Designing an antibody Fv against a Gilliamella tautomerase family protein

The site on this target, a tautomerase family protein from Gilliamella, poses a problem of mixed chemistry. Its helices and loops present carboxylates, amides and hydroxyls alongside aliphatic and aromatic side chains. A binder has to cover the nonpolar surface while compensating polar groups for the water they lose.

Target sequence: MPLIDIYYTNNNFESKRKIIADTVYSSLREILNVKEGAKFIYFHYFKSGDCITPEQLWDISYSNNFIFIKITMNKGRTQQSKLQLYYKIAEQISQQLDISIDDVAICLIENEPVNWSFGGGKMQFVA

Starting antibody Fv: VH: QVQLQESGPGLVAPSQSLSITCTVSGFSLSNLHVNWVRQPPGKGLEWLGMITSSGGTFYNSALKSRLSISKDNSKSQVFLKMNSLHTDDTARYYCAREGYDALGYWGQGTTLTVSS VL: DIVLTQSPASLSASVGETVTITCRASGNIDLFLAWYQQKQGKSPQLLVYSASNLVDGVPSRFSGSGSGTQYSLKINSLQPEDFGSYYCQHHHFRISTFGGGTKLEIK

Backbone model:
């Protein structure tokens, strides 16, 4: 059950939130077999003065269309499936929003079942 | 439909410069990356370089001093320029669209002959 | 710089046979390896990416495997359309190189 945080600075993406969320979640379902129904997706809009991002990192040039996607989930996925996921998300966001694929950055954070509490102060992932 | 098509001069004299154009359709050059690859007659594939969606360029280190890749997003065109041609540069030149750290869509290629 | 060594350089086989083509890297390439098929007079076509991920529409008789510095493409039950040249490629970040190729001919 992934937790998804999506960070952006282009105010034009406010009307695109559903498309972005559906794209990220459908990619997780297709590539990583995430179960339907558990969508924890948070959007974080920042005015240009509210965050600092580089114009360029190595040979990657960023624009005001920059989107950072942080996905937190349990460990156990392979390098191959992670590569599929990153490209699928980046390509689909690029296509749907008509932005550079270089403007889509992803950080996958893996943790253990004991590191989750979905309510009641309980560890729902521990059998 | 993703399509790429190369066009070039066909025949060029040694020491001159090459310019080959890759025209793309079915995707935007402002969104996705394009690579250049060549193949000398009867020989294998050689990666030349690439241009990213945001305009960054990478080149084969052995050829870097002679290569330049640029693009015009509005015309859907990528340009390969190579200076100081040798007969060894005789090859079929391809452009290809990148995905998954691989080249999924290729043009038909265009043949360059470098001869006196 | 990474160098890819493909073997064999050429191979003869009959329809229905199983063949294996290898690609060895001069250093660890961490599964960033692709396989291509090129038929005479045609452009290359991608078969496998990330060492083992089969491209949609490629027949399941093709499979890629390997890790570290050693990778293989296996073709089970060869068909007439499988004859041609095969190339491996390491392509990741700022590094890209092809193997020397393997020509697969009908016996």
């Amino acid at each position: 059950m992934p937790l998804i945080d999506i960070y952006y600075t282009n105010n034009n993406f406010e009307s695109k939130r559903k498309i972005i969320a559906d794209t990220v979640y459908s990619s997780l379902r297709e590539i990583l077999n995430v179960k339907e129904g558990a969508k924890f997706i948070y959007f974080h809009y920042f005015k240009s003065g509210d965050c600092i991002t580089p114009e360029q990192l190595w040979d990657i040039s960023y624009s005001n269309n920059f989107i950072f996607i942080k996905i937190t989930m349990n460990k156990g996925r392979t390098q191959q499936s992670k590569l599929q996921l990153y490209y699928k998300i980046a390509e689909q966001i690029s296509q749907q929003l008509d932005i550079s694929i270089d403007d889509v950055a992803i950080c996958l954070i893996e943790n253990e079942p004991v590191n989750w509490s979905f309510g009641g102060g309980k560890m729902q992932f521990v059998a | 439909q993703v399509q790429l098509q190369e066009s070039g001069p066909g025949l060029v004299a040694p020491s001159q410069s090459l310019s080959i154009t890759c025209t793309v359709s079915g995707f935007s050059l402002s969104n996705l990356h394009v690579n250049w690859v060549r193949q000398p007659p009867g020989k294998g594939l050689e990666w030349l370089g690439m241009i990213t969606s945001s305009g960054g360029t990478f080149y084969n280190s052995a050829l870097k001093s002679r290569l330049s890749i640029s693009k015009d997003n509005s015309k859907s065109q990528v340009f390969l320029k190579m200076n100081s041609l040798h007969t060894d540069d005789t090859a079929r030149y391809y452009c290809a669209r990148e995905g998954y750290d691989a080249l999924g869509y290729w043009g038909q290629g265009t043949t360059l002959t470098v001869s006196s | 710089d990474i160098v890819l060594t493909q073997s064999p350089a050429s191979l003869s086989a009959s329809v229905g046979e199983t063949v294996t083509i290898t690609c060895r890297a001069s250093g660890n390439i961490d599964l960033f390896l692709a396989w291509y098929q090129q038929k005479q007079g045609k452009s290359p076509q991608l078969l496998v990416y990330s060492a083992s991920n089969l491209v949609d529409g490629v027949p399941s008789r093709f499979s890629g495997s390997g890790s570290g510095t050693q990778y293989s493409l296996k073709i089970n039950s060869l068909q007439p359309e499988d004859f041609g040249s095969y190339y491996c490629q390491h392509h990741h970040f700022r590094i890209s190189t092809f193997g020397g190729g393997t020509k697969l001919e009908i016996k």

Nothing here comes from experiment: every structure and every outcome is a computed prediction. Antibody residues carry H: for the heavy chain or L: for the light chain, and residues without a prefix belong to the target. Numbering runs sequentially along each chain. Each candidate is built on, and compared with, the best design so far, called the template.

1. Here's what H:S53V with L:Y49K does to the starting binder: it lowers predicted affinity. In the template, H:Ser53 in CDR-H2 rests against Ser100 and hydrogen bonds to it, while the framework residue L:Tyr49 hydrogen bonds to Gln84. Valine has no hydroxyl, and lysine replaces a ring with a flexible cation. Either could be costly, but the candidate has no reliable bound structure to inspect.

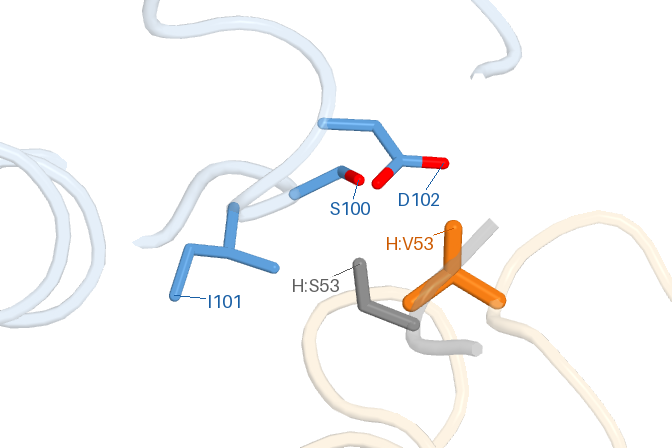
H:S53V near target Ser100, Ile101 and Asp102, with the old side chain in gray, the new one in orange and target residues in blue. Throughout, dashed lines are the polar contacts of just the one model drawn; the description keeps to bonds found in a majority of the models.

2. Under L:Y49Q, predicted binding to the target is worse. Glutamine could in principle replace the hydrogen bond from L:Tyr49 to Gln84, but it is shorter and more flexible. The candidate's placement is uncertain, so we can only infer that the ring's reach or bulk matters, which would fit the lysine result too.

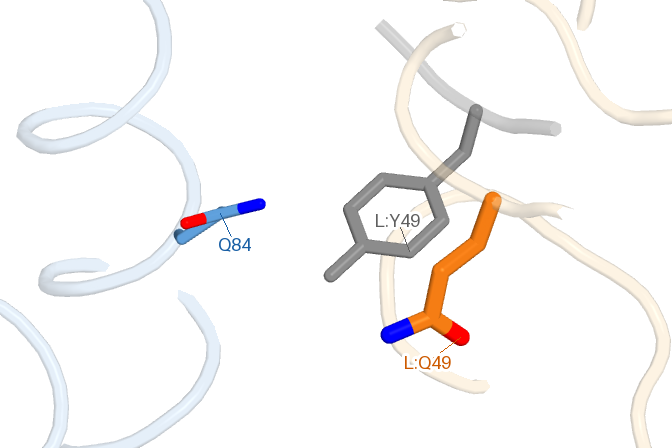
L:Y49Q beside target Gln84.

3. Think of H:G99R with L:L31P as a downgrade to predicted binding. H:Gly99 in CDR-H3 only grazes Tyr87, and L:Leu31 in CDR-L1 leans against Gln79. Arginine adds bulk and charge, while proline restricts the backbone and removes its amide hydrogen. No dependable complex emerges, and the two effects cannot be separated.

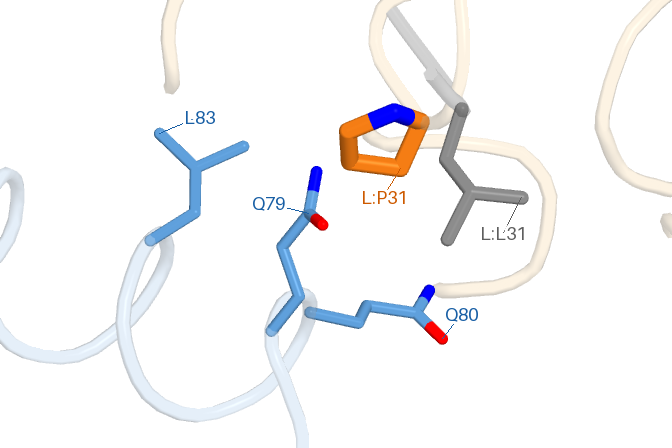
L:L31P with target Gln79, Gln80 and Leu83.

4. Here's what H:S53T and H:R97H do together: they reduce computed affinity. Threonine keeps the hydroxyl that H:Ser53 offers Ser100, though it adds a methyl branch. Histidine, shorter than arginine and mostly neutral, is unlikely to preserve the salt bridge from H:Arg97 in CDR-H3 to Glu91. That is a plausible cost, but the new contacts are unresolved.

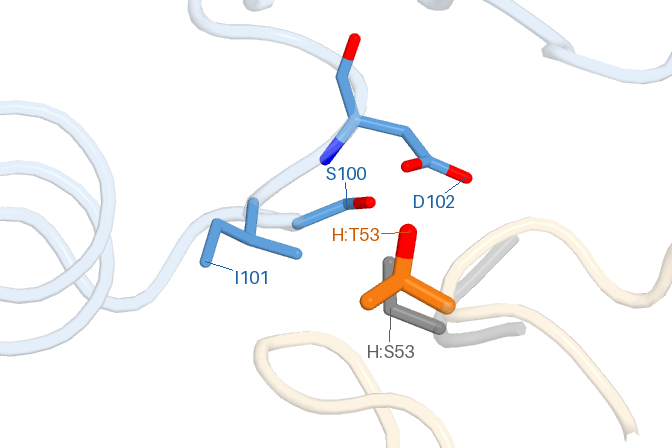
H:S53T overlaid on the template's pose, with target Ser100, Ile101 and Asp102.

5. Under H:H33M and L:F32Y, modelled binding is weaker. H:His33 in CDR-H1 hydrogen bonds to Asp102, a role that methionine's side chain cannot fill. L:Phe32 in CDR-L1 just brushes Gln79, and tyrosine adds a hydroxyl that needs room and a partner. Without a trustworthy structure or separate tests, neither mutation can take the blame.

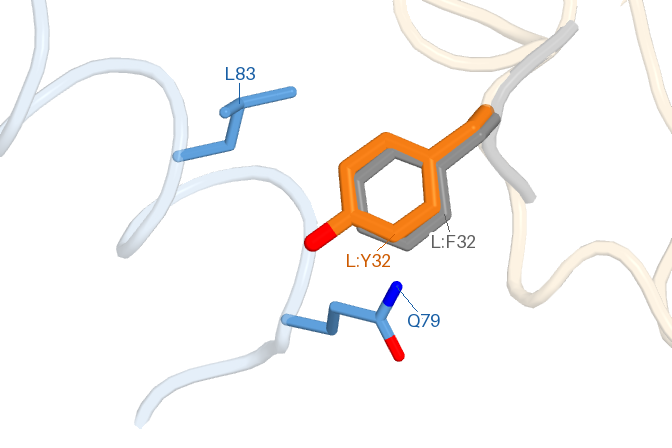
L:F32Y superimposed on the template's pose, near target Gln79 and Leu83.

6. Think of L:N53L as a large upgrade to predicted binding. In CDR-L2, L:Asn53 lies against Gln80, whereas the new leucine lies against Gln84, one helical turn along. Glutamine has methylene groups below its polar tip, and leucine may cover these without the cost of desolvating an amide of its own. This candidate becomes the template.

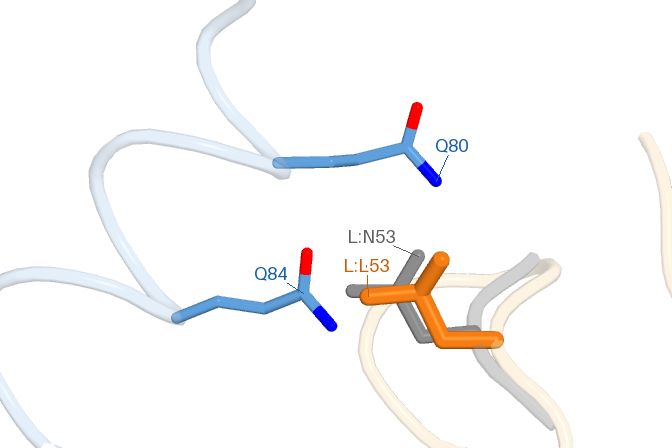
L:N53L alongside target Gln80 and Gln84.

7. Here's what H:R97S with L:R94L does to this binder: it sharply lowers predicted affinity. In the current template, H:Arg97 pairs with Glu91, while L:Arg94 in CDR-L3 makes only glancing contact with Trp58. The candidate cannot be placed with confidence. Removing positive charge opposite an acidic surface is a likely cause, consistent with candidate 4, although neither arginine is tested alone.

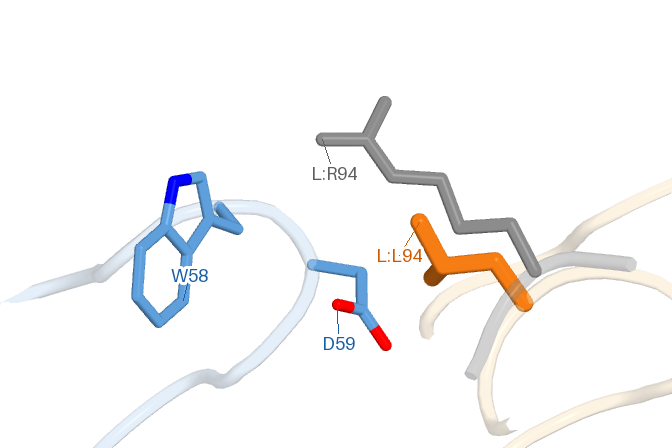
L:R94L laid over the template's pose, with target Trp58 and Asp59.

8. Under H:N31I and H:Y100N, computed binding is far worse. H:Asn31 in CDR-H1 hydrogen bonds to Asp98, touches Ile99 and shares a backbone hydrogen bond with Ile101. H:Tyr100 in CDR-H3 covers Gln84 and Tyr87. One mutation removes a polar partner and the other a broad packing surface, so both may contribute, though no credible bound arrangement is available to check.

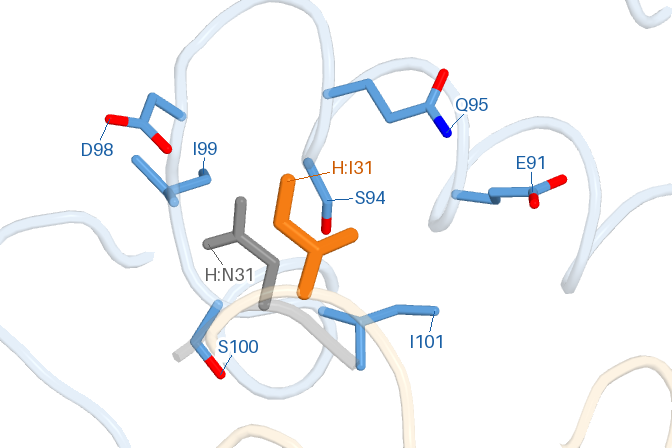
H:N31I among target residues including Asp98, Ile99, Ser100 and Ile101.

9. Think of L:S50D with L:F93Q as a major downgrade to modelled binding. L:Ser50 in CDR-L2 hydrogen bonds through its backbone to Gln80, and L:Phe93 in CDR-L3 sits against Trp58. Aspartate could keep a backbone bond but may bury a charge, while glutamine gives up aromatic packing. These remain inferences, since the candidate's geometry is uncertain.

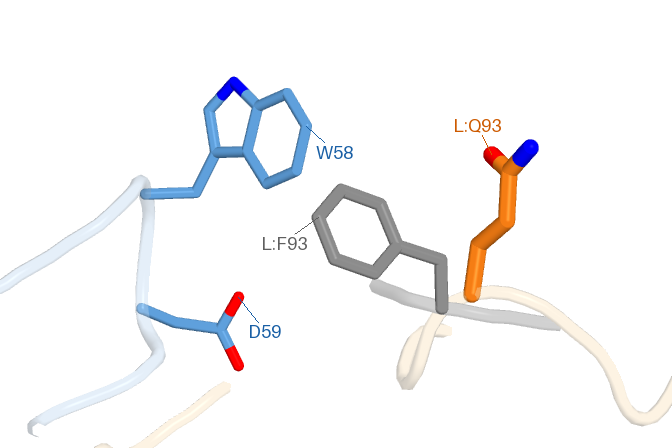
L:F93Q mapped onto the template's pose, beside target Trp58 and Asp59.

10. Here's what H:L32I does: it lowers expected affinity. H:Leu32 in CDR-H1 packs against Ile101, but isoleucine only skims Ile101 and Ser94. Further away, H:Tyr100 loses Gln84 and Tyr87, and the backbone of H:Glu98 loses its hydrogen bond to Tyr87. New packing elsewhere, including H:Asp101 on Tyr87 and L:Phe32 on Leu83, does not compensate. Moving a branch closer to the backbone appears to disturb how CDR-H3 sits.

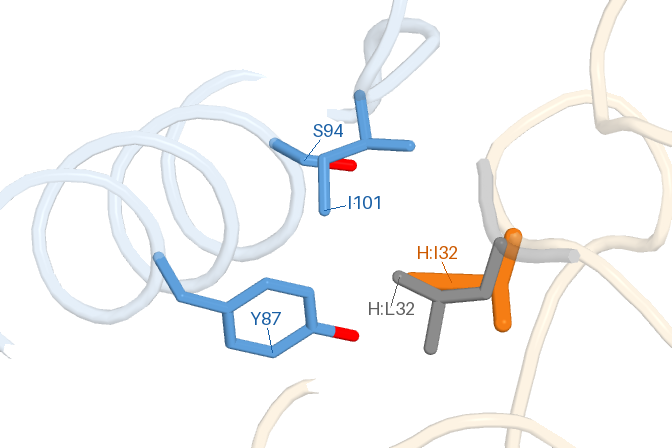
H:L32I with target Tyr87, Ser94 and Ile101.

11. Under H:F58Y and H:G99W, predicted binding is far better. H:Tyr58 in CDR-H2 rests on Asp59 just as phenylalanine does. H:Trp99 lightly touches Tyr87 and Glu91, where glycine reaches only Tyr87, and L:Arg94 now settles against Trp58. Replacing glycine may stiffen CDR-H3, but these modest contact changes do not explain so large a gain or assign the credit. Both mutations enter the template.

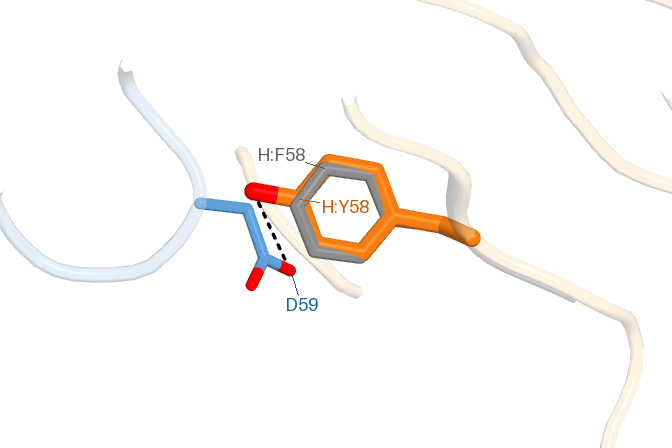
H:F58Y next to target Asp59.

12. Think of H:N31D as a severe downgrade to predicted binding. In this template, H:Asn31 hydrogen bonds to Asp98 and the backbone of Ser100, while keeping its Ile99 and Ile101 contacts. Aspartate has nearly the same shape but replaces a hydrogen bond donor with a negative charge. Repulsion from Asp98 is a reasonable inference, although the candidate yields no reliable pose.

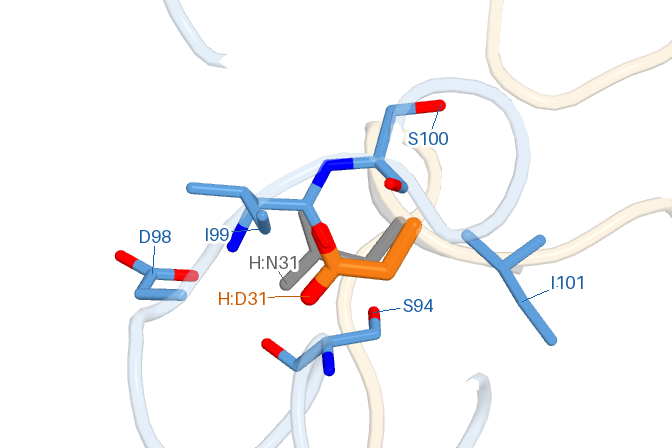
H:N31D overlaid on the template's pose, with target Ser94 and Asp98 through Ile101.

13. Here's what H:N31L and H:D101M do to this binder: they lower computed affinity. H:Leu31 keeps the backbone bond with Ile101 and packs against Ser94, Asp98 and Ile99, but the hydrogen bond to Asp98 is gone. In CDR-H3, H:Met101 makes fuller contact with Leu83 than aspartate does. Added packing may fail to repay the lost bond, though the methionine could carry its own cost.

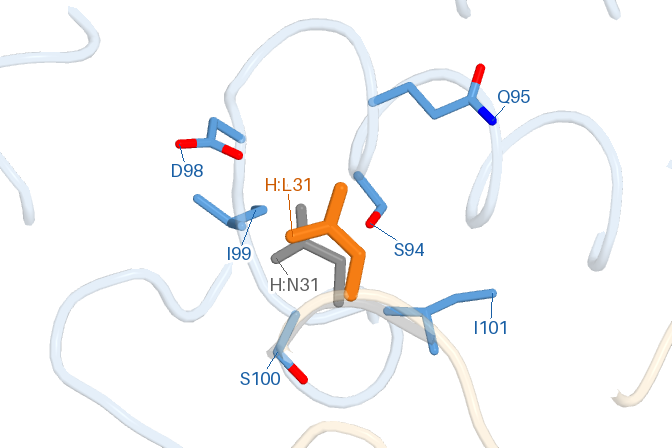
H:N31L facing target Ser94, Gln95 and Asp98 through Ile101.

14. Under H:Y100M, predicted binding is essentially unaffected. Methionine covers Gln84 and Tyr87 as tyrosine does, and neighboring H:Trp99 gains packing against Tyr87. This suggests that a flexible nonpolar chain can stand in for the ring, and that the hydroxyl is dispensable. The template keeps its tyrosine.

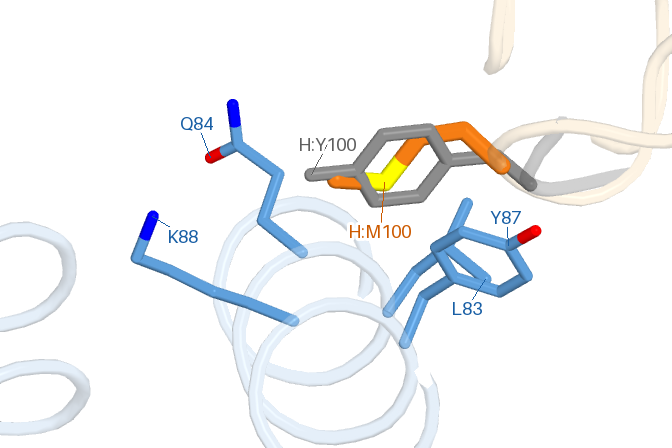
H:Y100M with target Leu83, Gln84, Tyr87 and Lys88.

15. Think of H:S28Q with H:Y100L as a step down in modelled binding. In CDR-H1, H:Gln28 is as marginal a neighbor of Asp98 as the serine it replaces. H:Leu100 retains Gln84 and Tyr87 and adds Leu83, while H:Trp99 gains packing on Tyr87 and H:Thr52 a hydrogen bond to Asp102. The contacts do not explain the decline, a reminder that extra contacts need not improve a design.

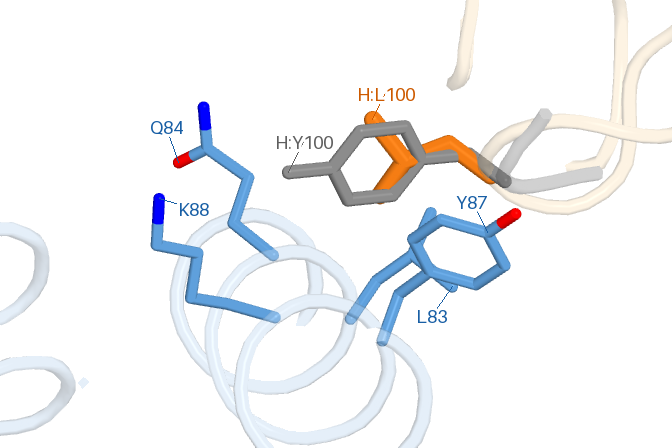
H:Y100L near target Leu83, Gln84, Tyr87 and Lys88.

16. Here's what H:Y100E does: it greatly lowers predicted affinity. No convincing complex is obtained, but glutamate would put a carboxylate where tyrosine lies across Gln84 and Tyr87. Shielding that charge from water is probably expensive. A preference for nonpolar surface fits the methionine and asparagine candidates, while the leucine candidate cautions that this alone may not suffice.

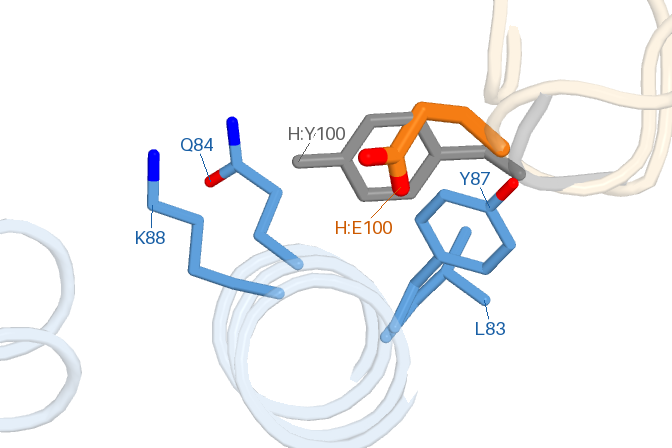
H:Y100E superimposed on the template's pose, with target Leu83, Gln84, Tyr87 and Lys88.

17. Under H:Y58H and L:H91Y, computed binding is better. H:His58 preserves the ring contact with Asp59, while neither L:His91 nor L:Tyr91 in CDR-L3 touches the target consistently. Elsewhere, L:Arg94 gains a salt bridge to Asp102 and a hydrogen bond to the Asp59 backbone, and H:His33 gains packing on Ile101. In exchange, H:Ser53 and H:Ser54 lose packing on Ser100 and Ser61 respectively, and H:Ser54 loses its bond to Asp102. The benefit may lie in this rearrangement, which either mutation could drive. Both are kept.

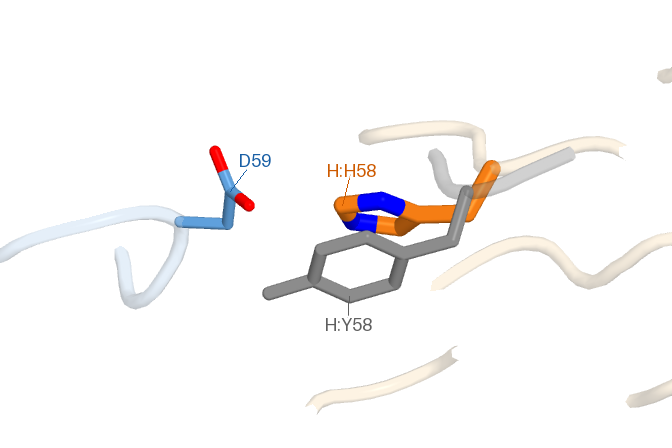
H:Y58H beside target Asp59.

Candidate 17 is the best design overall, with a confidently modelled interface and far better predicted binding than the start. It differs from the starting antibody by H:F58H, H:G99W, L:N53L and L:H91Y.

Final sequence: VH: QVQLQESGPGLVAPSQSLSITCTVSGFSLSNLHVNWVRQPPGKGLEWLGMITSSGGTHYNSALKSRLSISKDNSKSQVFLKMNSLHTDDTARYYCAREWYDALGYWGQGTTLTVSS VL: DIVLTQSPASLSASVGETVTITCRASGNIDLFLAWYQQKQGKSPQLLVYSASLLVDGVPSRFSGSGSGTQYSLKINSLQPEDFGSYYCQHYHFRISTFGGGTKLEIK

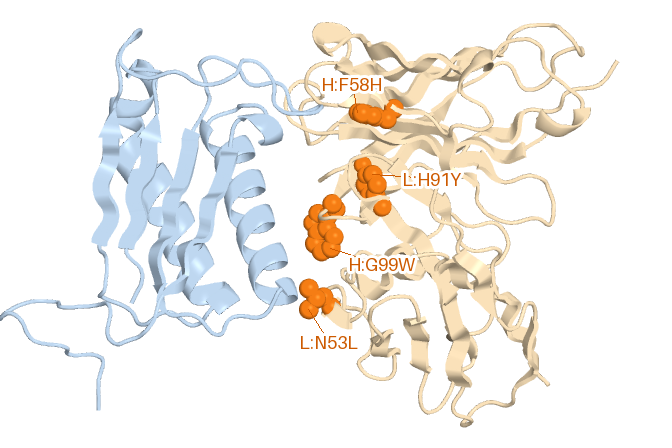
The whole final complex, with the target in pale blue, the binder in pale orange and side chains that differ from the start as orange spheres.

Along the target's stretch from Asp98 to Asp102, the predictions favor hydrogen bond donors and closely fitted packing. H:Asn31 supplies a neutral amide to Asp98, H:His33 bonds to Asp102, H:Ser53 offers a small hydroxyl to Ser100, and H:Leu32 suits Ile101 better than isoleucine does. The favored design also meets acidic residues with long cations, pairing H:Arg97 with Glu91 and L:Arg94 with Asp102, and sets the ring of H:His58 against Asp59.

On the helical face from Gln79 to Tyr87, the predictions favor substantial nonpolar surface, even opposite glutamines: leucine at L:53, tyrosine or methionine at H:100, and tyrosine at L:49, which also hydrogen bonds to Gln84. H:Trp99, H:His58 and L:Tyr91 accompany gains, but each arrives in a pair, so their individual worth is unknown.

The predictions argue most directly against a carboxylate at H:31 or H:100, isoleucine's branching at H:32, and glutamine at L:49. Paired mutations also suggest caution about removing the arginines or trading a hydrogen bond donor for hydrophobic bulk. Overall, they favor a binder that keeps donors and positive charge opposite the target's acids and places its nonpolar side chains against the helix.